Antibody swaps against a Rhizobium DUF892 family protein

Target, the DUF892 family protein from Rhizobium: MRASEIELQMVMRHVRDGAAILARQTALITRLAALRLPTKDAEDLLVLLERAQAEHVSHLQRLVAR

Starting antibody Fv, with heavy chain (HC) and light chain (LC) each numbered sequentially: VH: QVQLVQSGAEVKKPGSSVKVSCKASGGSIRDFAISWVRQAPGQGLEWMGWILAKYALTNYAQKFQGRVIITADESSNTAYMELNSLKSEDTAVYYCAKGGPYDLGDLIIFSFGDLDIWGQGTMVTVSS VL: DIVLTQTPLSLPVSLGDQASISCRSSQSLVDSNRTTYLHWYLQKPGQSPKLLIYKVSNRASGVPDRFSGSGSGTDFTLKISRVEAEDLGVYFCSQSLNVTHMTFGAGTKLELK

A model of the two together, with the target as the first chain:
């Protein structure tokens, strides 16, 4: 497998895993709110996870555009 | 129950790098954020950044952005902080600390600001 | 950055005195849910910092009830009702309103007269 194909598969895996992480974090925030527990740290973390996912998606877009 | 044990003191020359380890026991580093905080002699505390090993996610204080690298090795349950391009004003005790006082059964709730367990500190001396 | 200003920087006491330490924030530390993200640590000589009080007034596990925290918005106070020898050291306030940018006060040294 070429180095460029390995990089593409790695980035695709990061995008898939990141989407799952965002879904789980969103569900956690919903559950904390339902329990009337503080959500700020979890919400701040969600913002950071969303930024990381956006970087993964941007990386994938650059690889595909080549 | 969680304990954080840091690597030993180091003496470094200006321009070099240092890498400090922070080994956790009594809990997995996947389950809490590890922050790094330093204290220059006779000075206050300065937050440097944190890592969430579970997500391979780091955040650095703006002052250290570009010079600090925080990593984690889940297989050894150890976090690391590397500080590059050392200057004499980087002479300090470097602490690792874990966030968060509580866990709700099967939920892992990351907390960042209430650092309840601290390592013993690692003295880093930068001198010519 | 949110600046925390502690006063006094040095507080000489006799054992048994009441002590009061102030922390003032350059910005409100209250989030939209009325939670206030101000914490207190004690660093005894030669030791790592130890969490005393979190979120203004909650004592950490094992902290004696002679320690109390109060305040709101930008002005916070730590009180020790009767100082004991084990209470000597440097007290830091800290804020964690934004998890990407946490800061500490400069410290207040509680020491014997």
């Amino acid at each position: 497998m070429r180095a460029s194909e390995i990089e593409l598969q790695m980035v695709m895996r990061h995008v898939r895993d990141g989407a799952a992480i965002l879904a789980r974090q969103t569900a956690l925030i919903t559950r904390l709110a339902a329990l009337r527990l503080p959500t700020k740290d979890a919400e701040d973390l969600l913002v950071l996870l969303e930024r990381a996912q956006a970087e993964h998606v941007s990386h994938l877009q650059r690889l595909v555009a080549r | 129950q969680v304990q954080l044990v840091q690597s030993g003191a180091e003496v470094k020359k200006p321009g070099s790098s240092v890498k400090v380890s922070c080994k956790a026991s009594g809990g997995s580093i996947r389950d809490f954020a590890i922050s790094w905080v330093r204290q220059a002699p006779g000075q206050g505390l300065e937050w440097m950044g944190w890592i969430l090993a579970k997500y391979a996610l780091t955040n650095y204080a703006q002052k250290f952005q570009g010079r600090v690298i925080i990593t984690a090795d889940e297989s050894s349950n150890t976090a690391y902080m590397e500080l590059n391009s050392l200057k004499s004003e980087d002479t300090a005790v470097y602490y690792c600390a874990k966030g968060g006082p509580y866990d709700l059964g099967d939920l892992i709730i990351f907390s960042f600001g209430d650092l309840d367990i601290w390592g013993q500190g690692t003295m880093v001396t930068v001198s010519s | 950055d949110i600046v925390l200003t502690q006063t006094p920087l040095s507080l000489p006491v006799s054992l048994g005195d009441q002590a009061s330490i102030s922390c003032r924030s350059s910005q409100s530390l209250v989030d939209s849910n009325r939670t206030t993200y101000l914490h207190w640590y004690l660093q005894k000589p030669g030791q790592s910092p130890k969490l005393l009080i979190y979120k203004v007034s909650n004592r950490a596990s094992g902290v004696p009830d002679r320690f109390s925290g109060s305040g709101s918005g930008t002005d916070f106070t730590l009180k020790i009702s009767r100082v004991e020898a084990e209470d000597l050291g440097v007290y830091f306030c800290s804020q964690s309103l934004n998890v990407t940018h946490m800061t500490f006060g400069a410290g207040t040294k509680l020491e014997l007269k």

All structures and effects described here are computed predictions, not experimental measurements.

1. What happens when HC L57Y in CDR-H2 is paired with LC N98R in CDR-L3? Result: The mutant ranks far lower and is dropped. In the parent sequence, HC L57 rests against target L49, while LC N98 only grazes target D44. The mutant cannot be placed reliably on the target. Both new side chains are larger and might crowd the interface, but neither can be blamed alone.

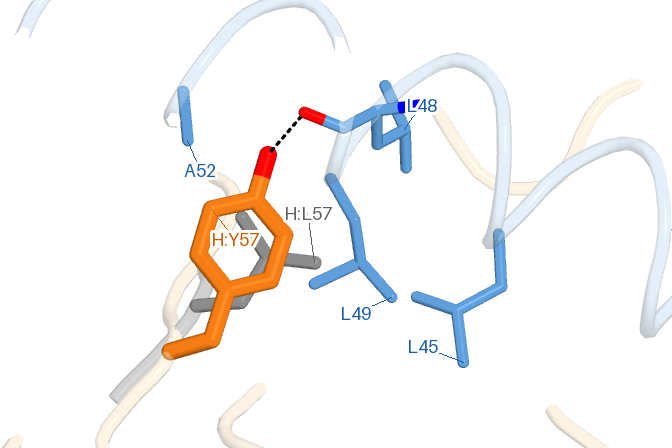
HC L57Y near target L45, L48, L49 and A52, with the old side chain gray, the new one orange and target residues blue. Each close-up shows one of several predicted models, with close polar atoms joined by dashes; the text counts only contacts that most of the models share.

2. How does LC L97Y in CDR-L3 fare? Result: The swap is predicted to be helpful and joins the parent sequence. Like leucine, tyrosine lies against target K40 and hydrogen-bonds to it through the backbone. LC T35 also gains contact with target P38. The flat ring probably offers a broader surface for the lysine's long carbon chain.

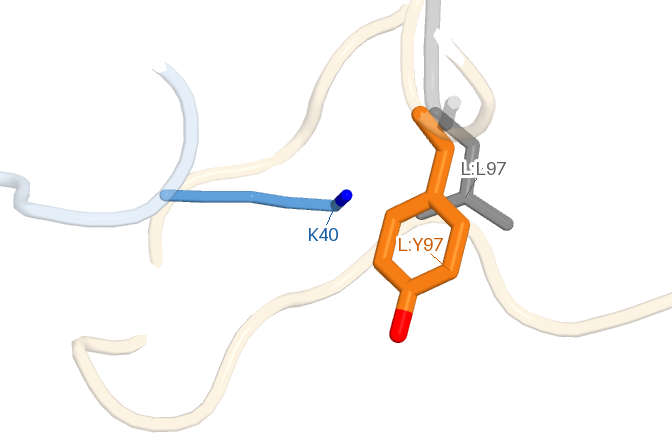
LC L97Y beside target K40.

3. What does LC T100E do in the same loop? Result: The modelled interface improves, and the swap is kept. Glutamate preserves threonine's contact with target L48 and adds a salt bridge to target R51, the likely source of the gain. Elsewhere, HC F110 settles against target L45, while HC L57 loosens from target L49 and LC T35 from target P38.

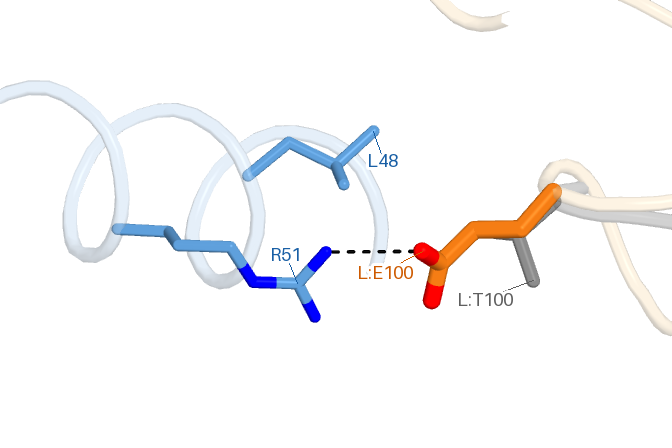
LC T100E with target L48 and R51.

4. What is the effect of HC S111P in CDR-H3? Result: It is predicted to destabilize the complex severely and is discarded. Serine has only marginal contact with target D41, yet the proline mutant has no dependable modelled position. Proline restricts the backbone and removes an amide hydrogen, so it may distort the loop that holds neighboring HC F110 and F112.

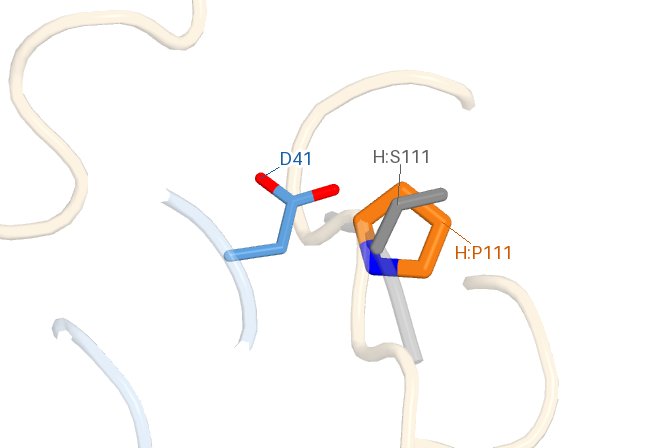
HC S111P near target D41.

5. What follows from HC L107Q in CDR-H3? Result: The swap is predicted to be harmless but brings no gain, so the parent sequence stands. Leucine nestles among target L28, R31 and L32. Glutamine keeps the L28 contact and hydrogen-bonds to R31. HC L104 also gains contacts with target R31 and L35, while HC F110 loses target L45. These gains and losses appear to cancel.

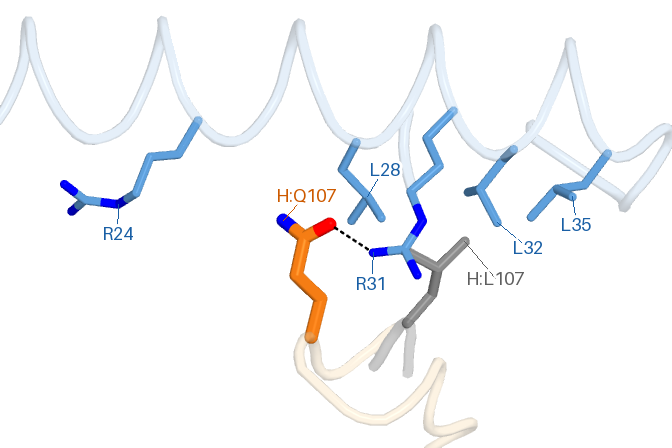
HC L107Q among target R24, L28, R31, L32 and L35.

6. How does LC E100Y compare with the parent sequence? Result: The mutant is a poorer predicted binder, and glutamate stays. Tyrosine still leans on target L48 but cannot form the salt bridge with target R51. Since glutamate outranks both threonine and tyrosine, its negative charge seems to be what matters.

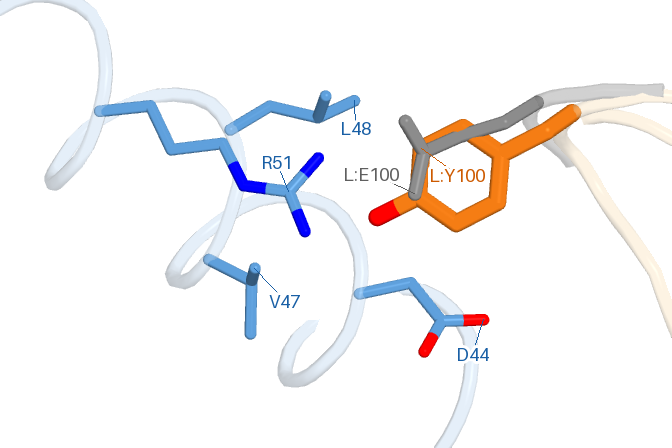
LC E100Y near target D44, V47, L48 and R51.

7. What does LC Y97F change? Result: The ranking is essentially unchanged, and tyrosine is retained. Phenylalanine makes the same backbone hydrogen bond and close contact with target K40. The hydroxyl therefore looks dispensable, which points to the aromatic ring as the advantage over leucine.

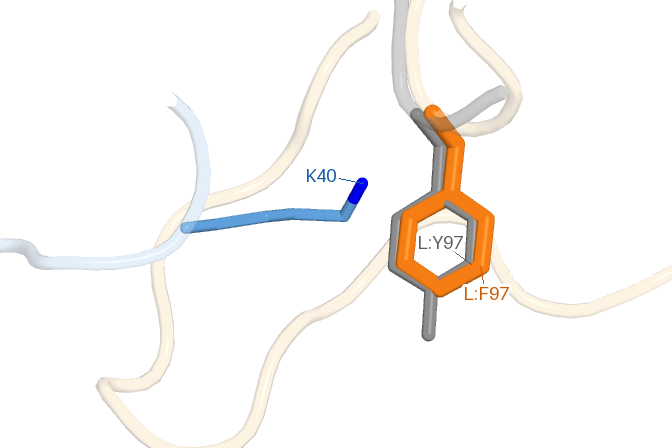
LC Y97F beside target K40.

8. What comes of HC L52H in CDR-H2? Result: The swap is predicted to be very harmful and is rejected. Leucine makes a hydrophobic contact with target L45, whereas the histidine mutant yields no trustworthy arrangement of the complex. A rigid, polar ring is plausibly a poor match for this oily stretch of helix.

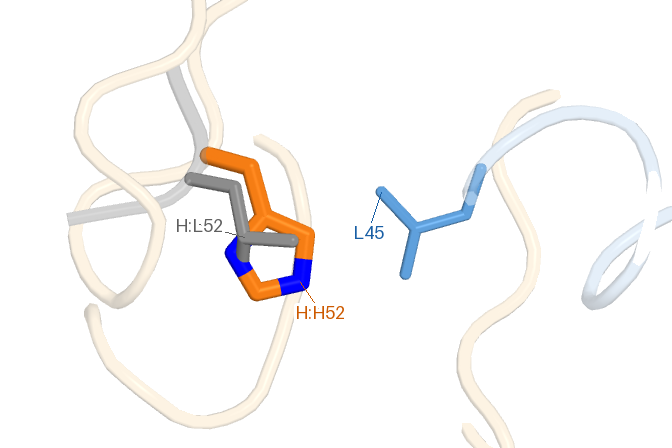
HC L52H next to target L45.

9. How do HC Y55M in CDR-H2 and LC Y37G in CDR-L1 perform together? Result: The modelled interface deteriorates, so neither is kept. Methionine maintains tyrosine's contacts with target I21 and L49 and also reaches target L45. Glycine gives up the contact that LC Y37 made with target K40, and a new salt bridge joins LC K55 to target D41. Losing the ring beside K40 is the likelier cost, although the swaps are not tested separately.

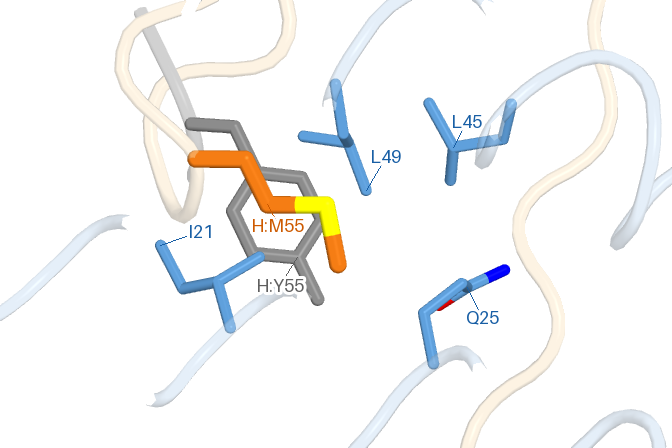
HC Y55M among target I21, Q25, L45 and L49.

10. What happens with HC I109R in CDR-H3? Result: The mutant ranks lower and is set aside. Isoleucine sits against target L32, but arginine finds no lasting partner, and the antibody adopts a different orientation. A long, charged side chain probably suits this hydrophobic spot poorly, particularly with positive target R31 nearby.

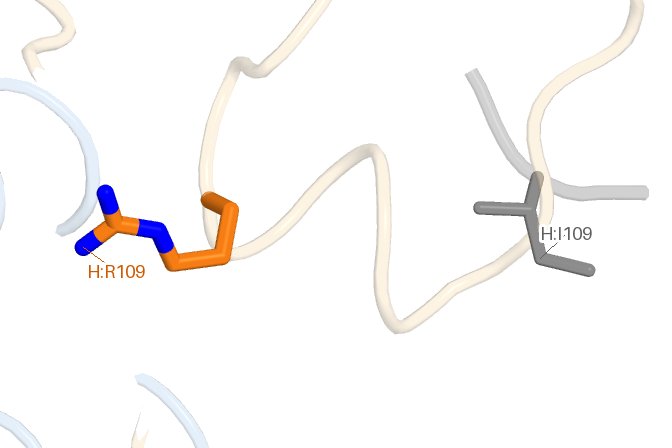
HC I109R with the old binder laid onto the new pose, and no target residue close enough to draw.

11. What is the effect of combining HC L104F in CDR-H3 with LC N33Q in CDR-L1? Result: The pair is predicted to stabilize the complex, and this mutant becomes the parent sequence. Phenylalanine takes over leucine's contact with target L37. Where asparagine only skims the target's L37–T39 loop, glutamine hydrogen-bonds to the backbone of L37 and T39 and to the T39 side chain. Its extra methylene probably brings the amide within reach, though either swap may contribute to the gain.

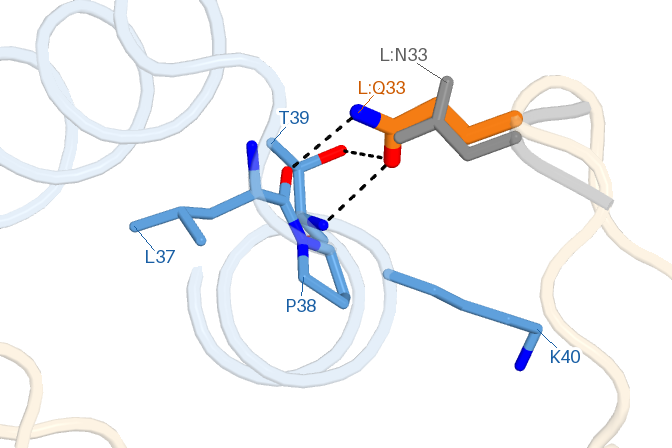
LC N33Q along target L37, P38, T39 and K40.

12. How does HC Y102R in CDR-H3 rank? Result: It ranks about level with the parent sequence and is not adopted. Neither tyrosine nor arginine holds a persistent contact with the target in this background, so the added charge appears to have nothing to pair with.

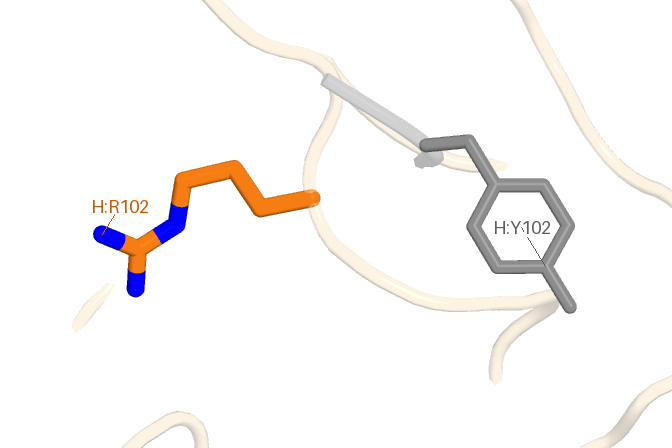
HC Y102R with the old binder laid onto the new pose, and no target residue near enough to show.

13. What does HC L57Y/F110K do? Result: The mutant is a far poorer predicted binder and is abandoned. In the parent sequence, HC L57 brushes target L45, L48 and L49, and HC F110 brushes target D41 and L45. The mutant's placement is too uncertain to assign contacts. Lysine may bring an unwelcome charge near the leucines. HC L57Y is also suspect, since both mutants carrying it rank far lower, but it is never tested alone.

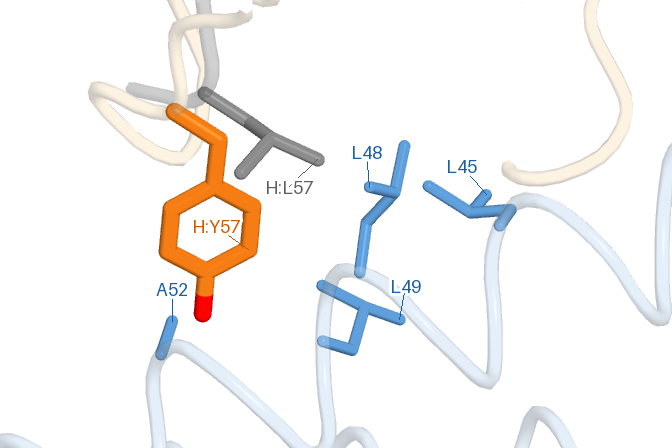
HC L57Y facing target L45, L48, L49 and A52.

14. How does HC I109V in CDR-H3 fare alongside LC V99P in CDR-L3? Result: The mutant ranks higher, and both swaps are carried forward. The smaller HC V109 still meets target L32, and LC P99 retains valine's contact with target D44. Nearby, HC Y102 gains a hydrogen bond to target D41, and HC F104 reaches target L32. Valine may leave room for the phenylalanine, and proline may steady its own loop, but their contributions cannot be separated.

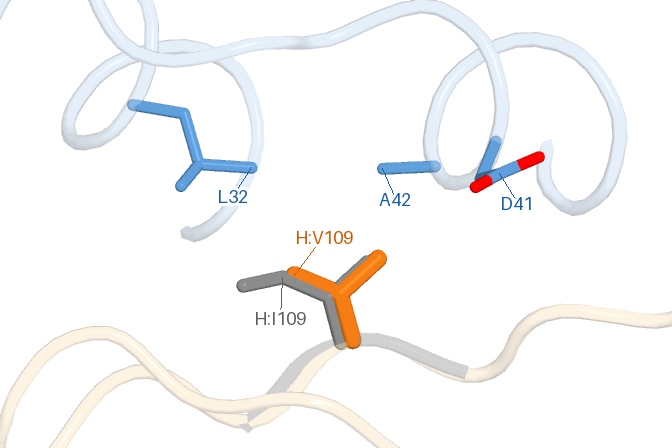
HC I109V near target L32, D41 and A42.

15. What follows from HC F110Y together with LC E100Y? Result: The modelled interface deteriorates sharply, so the parent sequence is unchanged. The antibody shifts, and HC Y110 loses phenylalanine's contact with target L45. LC Y100 lands on target L32, giving up glutamate's contacts with target L48 and R51. The links from HC Y102 to target D41 and from HC F104 to target L32 also disappear. LC E100Y is already unfavorable alone, and the added hydroxyl at HC 110 may compound the damage.

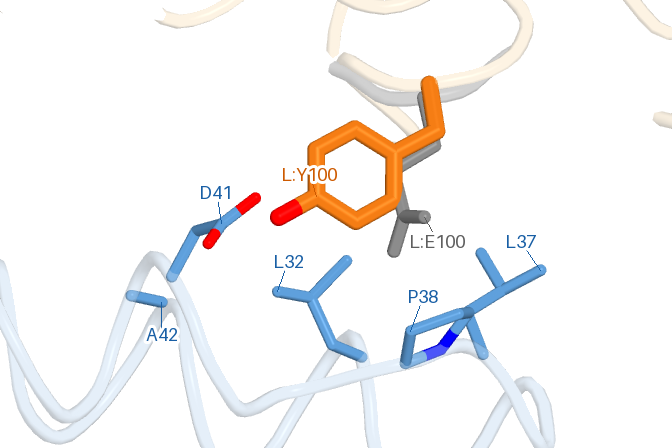
LC E100Y with the old binder laid onto the new pose, showing target L32, L37, P38, D41 and A42.

16. What does LC T36N in CDR-L1 change? Result: The swap is predicted to be neutral and is not kept. Neither small polar residue engages the target consistently. A salt bridge appears between LC K55 and target D41, but it brings no clear overall benefit.

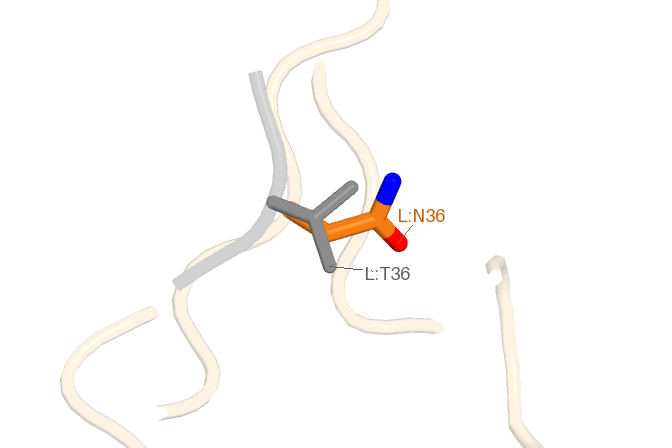
LC T36N, with no target residue close enough to draw.

17. What is the effect of LC T35N in CDR-L1? Result: Predicted binding stays about the same, and threonine remains. Both residues only graze target P38, which probably leaves little to gain or lose. HC Y55 picks up a contact with target L45 without appreciably changing the ranking.

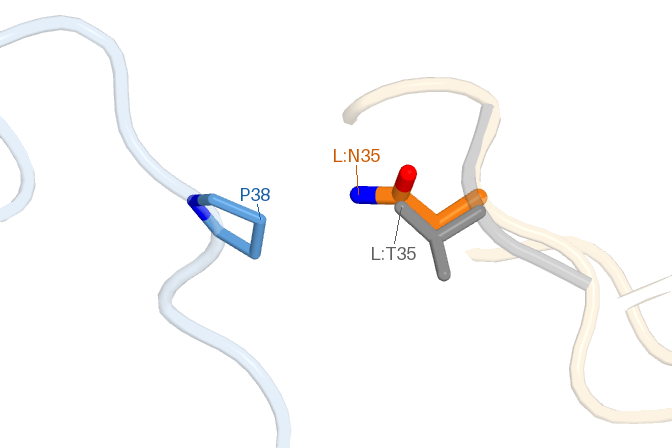
LC T35N near target P38.

The best design overall carries HC L104F/I109V and LC N33Q/L97Y/V99P/T100E. It ranks far higher than the starting antibody, and its interface is predicted with moderate confidence.

Final sequence: VH: QVQLVQSGAEVKKPGSSVKVSCKASGGSIRDFAISWVRQAPGQGLEWMGWILAKYALTNYAQKFQGRVIITADESSNTAYMELNSLKSEDTAVYYCAKGGPYDFGDLIVFSFGDLDIWGQGTMVTVSS VL: DIVLTQTPLSLPVSLGDQASISCRSSQSLVDSQRTTYLHWYLQKPGQSPKLLIYKVSNRASGVPDRFSGSGSGTDFTLKISRVEAEDLGVYFCSQSYNPEHMTFGAGTKLELK

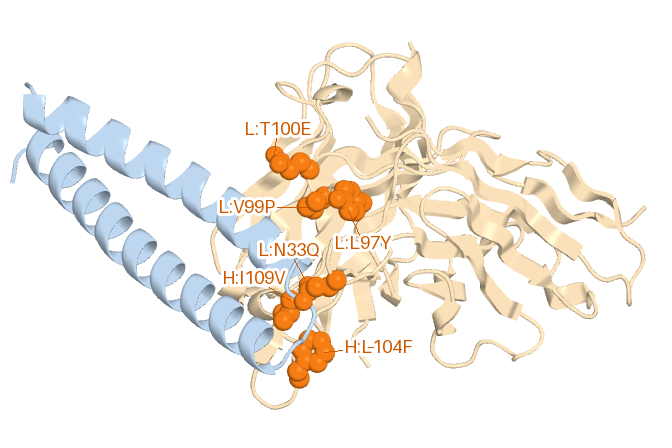
The whole final complex, with the target pale blue, the binder pale orange and the side chains that differ from the start as orange spheres.

For this target, the predictions favor hydrophobic cover over its helical leucines. HC W50, L52, Y55, F110 and F112 cover the patch formed by target I21, L45, L48 and L49. HC F104, L107 and V109 gather around target L32, with F104 extending to target L37 and P38. HC 109 suits a compact, nonpolar side chain, while HC 107 also tolerates glutamine.

Around these patches, the models favor well-placed polar partners: an acid at LC 100 for target R51, HC D106 for target R31, HC Y102 for target D41, and glutamine at LC 33 for the target's L37–T39 loop. Target K40 is best served by an aromatic ring at LC 97, flanked by LC Y37 and D31, and proline at LC 99 fits beside target D44.

The predictions argue against histidine at HC 52, arginine at HC 109, proline at HC 111 and loss of the LC 100 charge. Tyrosine at HC 57, lysine or tyrosine at HC 110, arginine at LC 98 and glycine at LC 37 also call for caution, though the evidence against them comes only from paired swaps.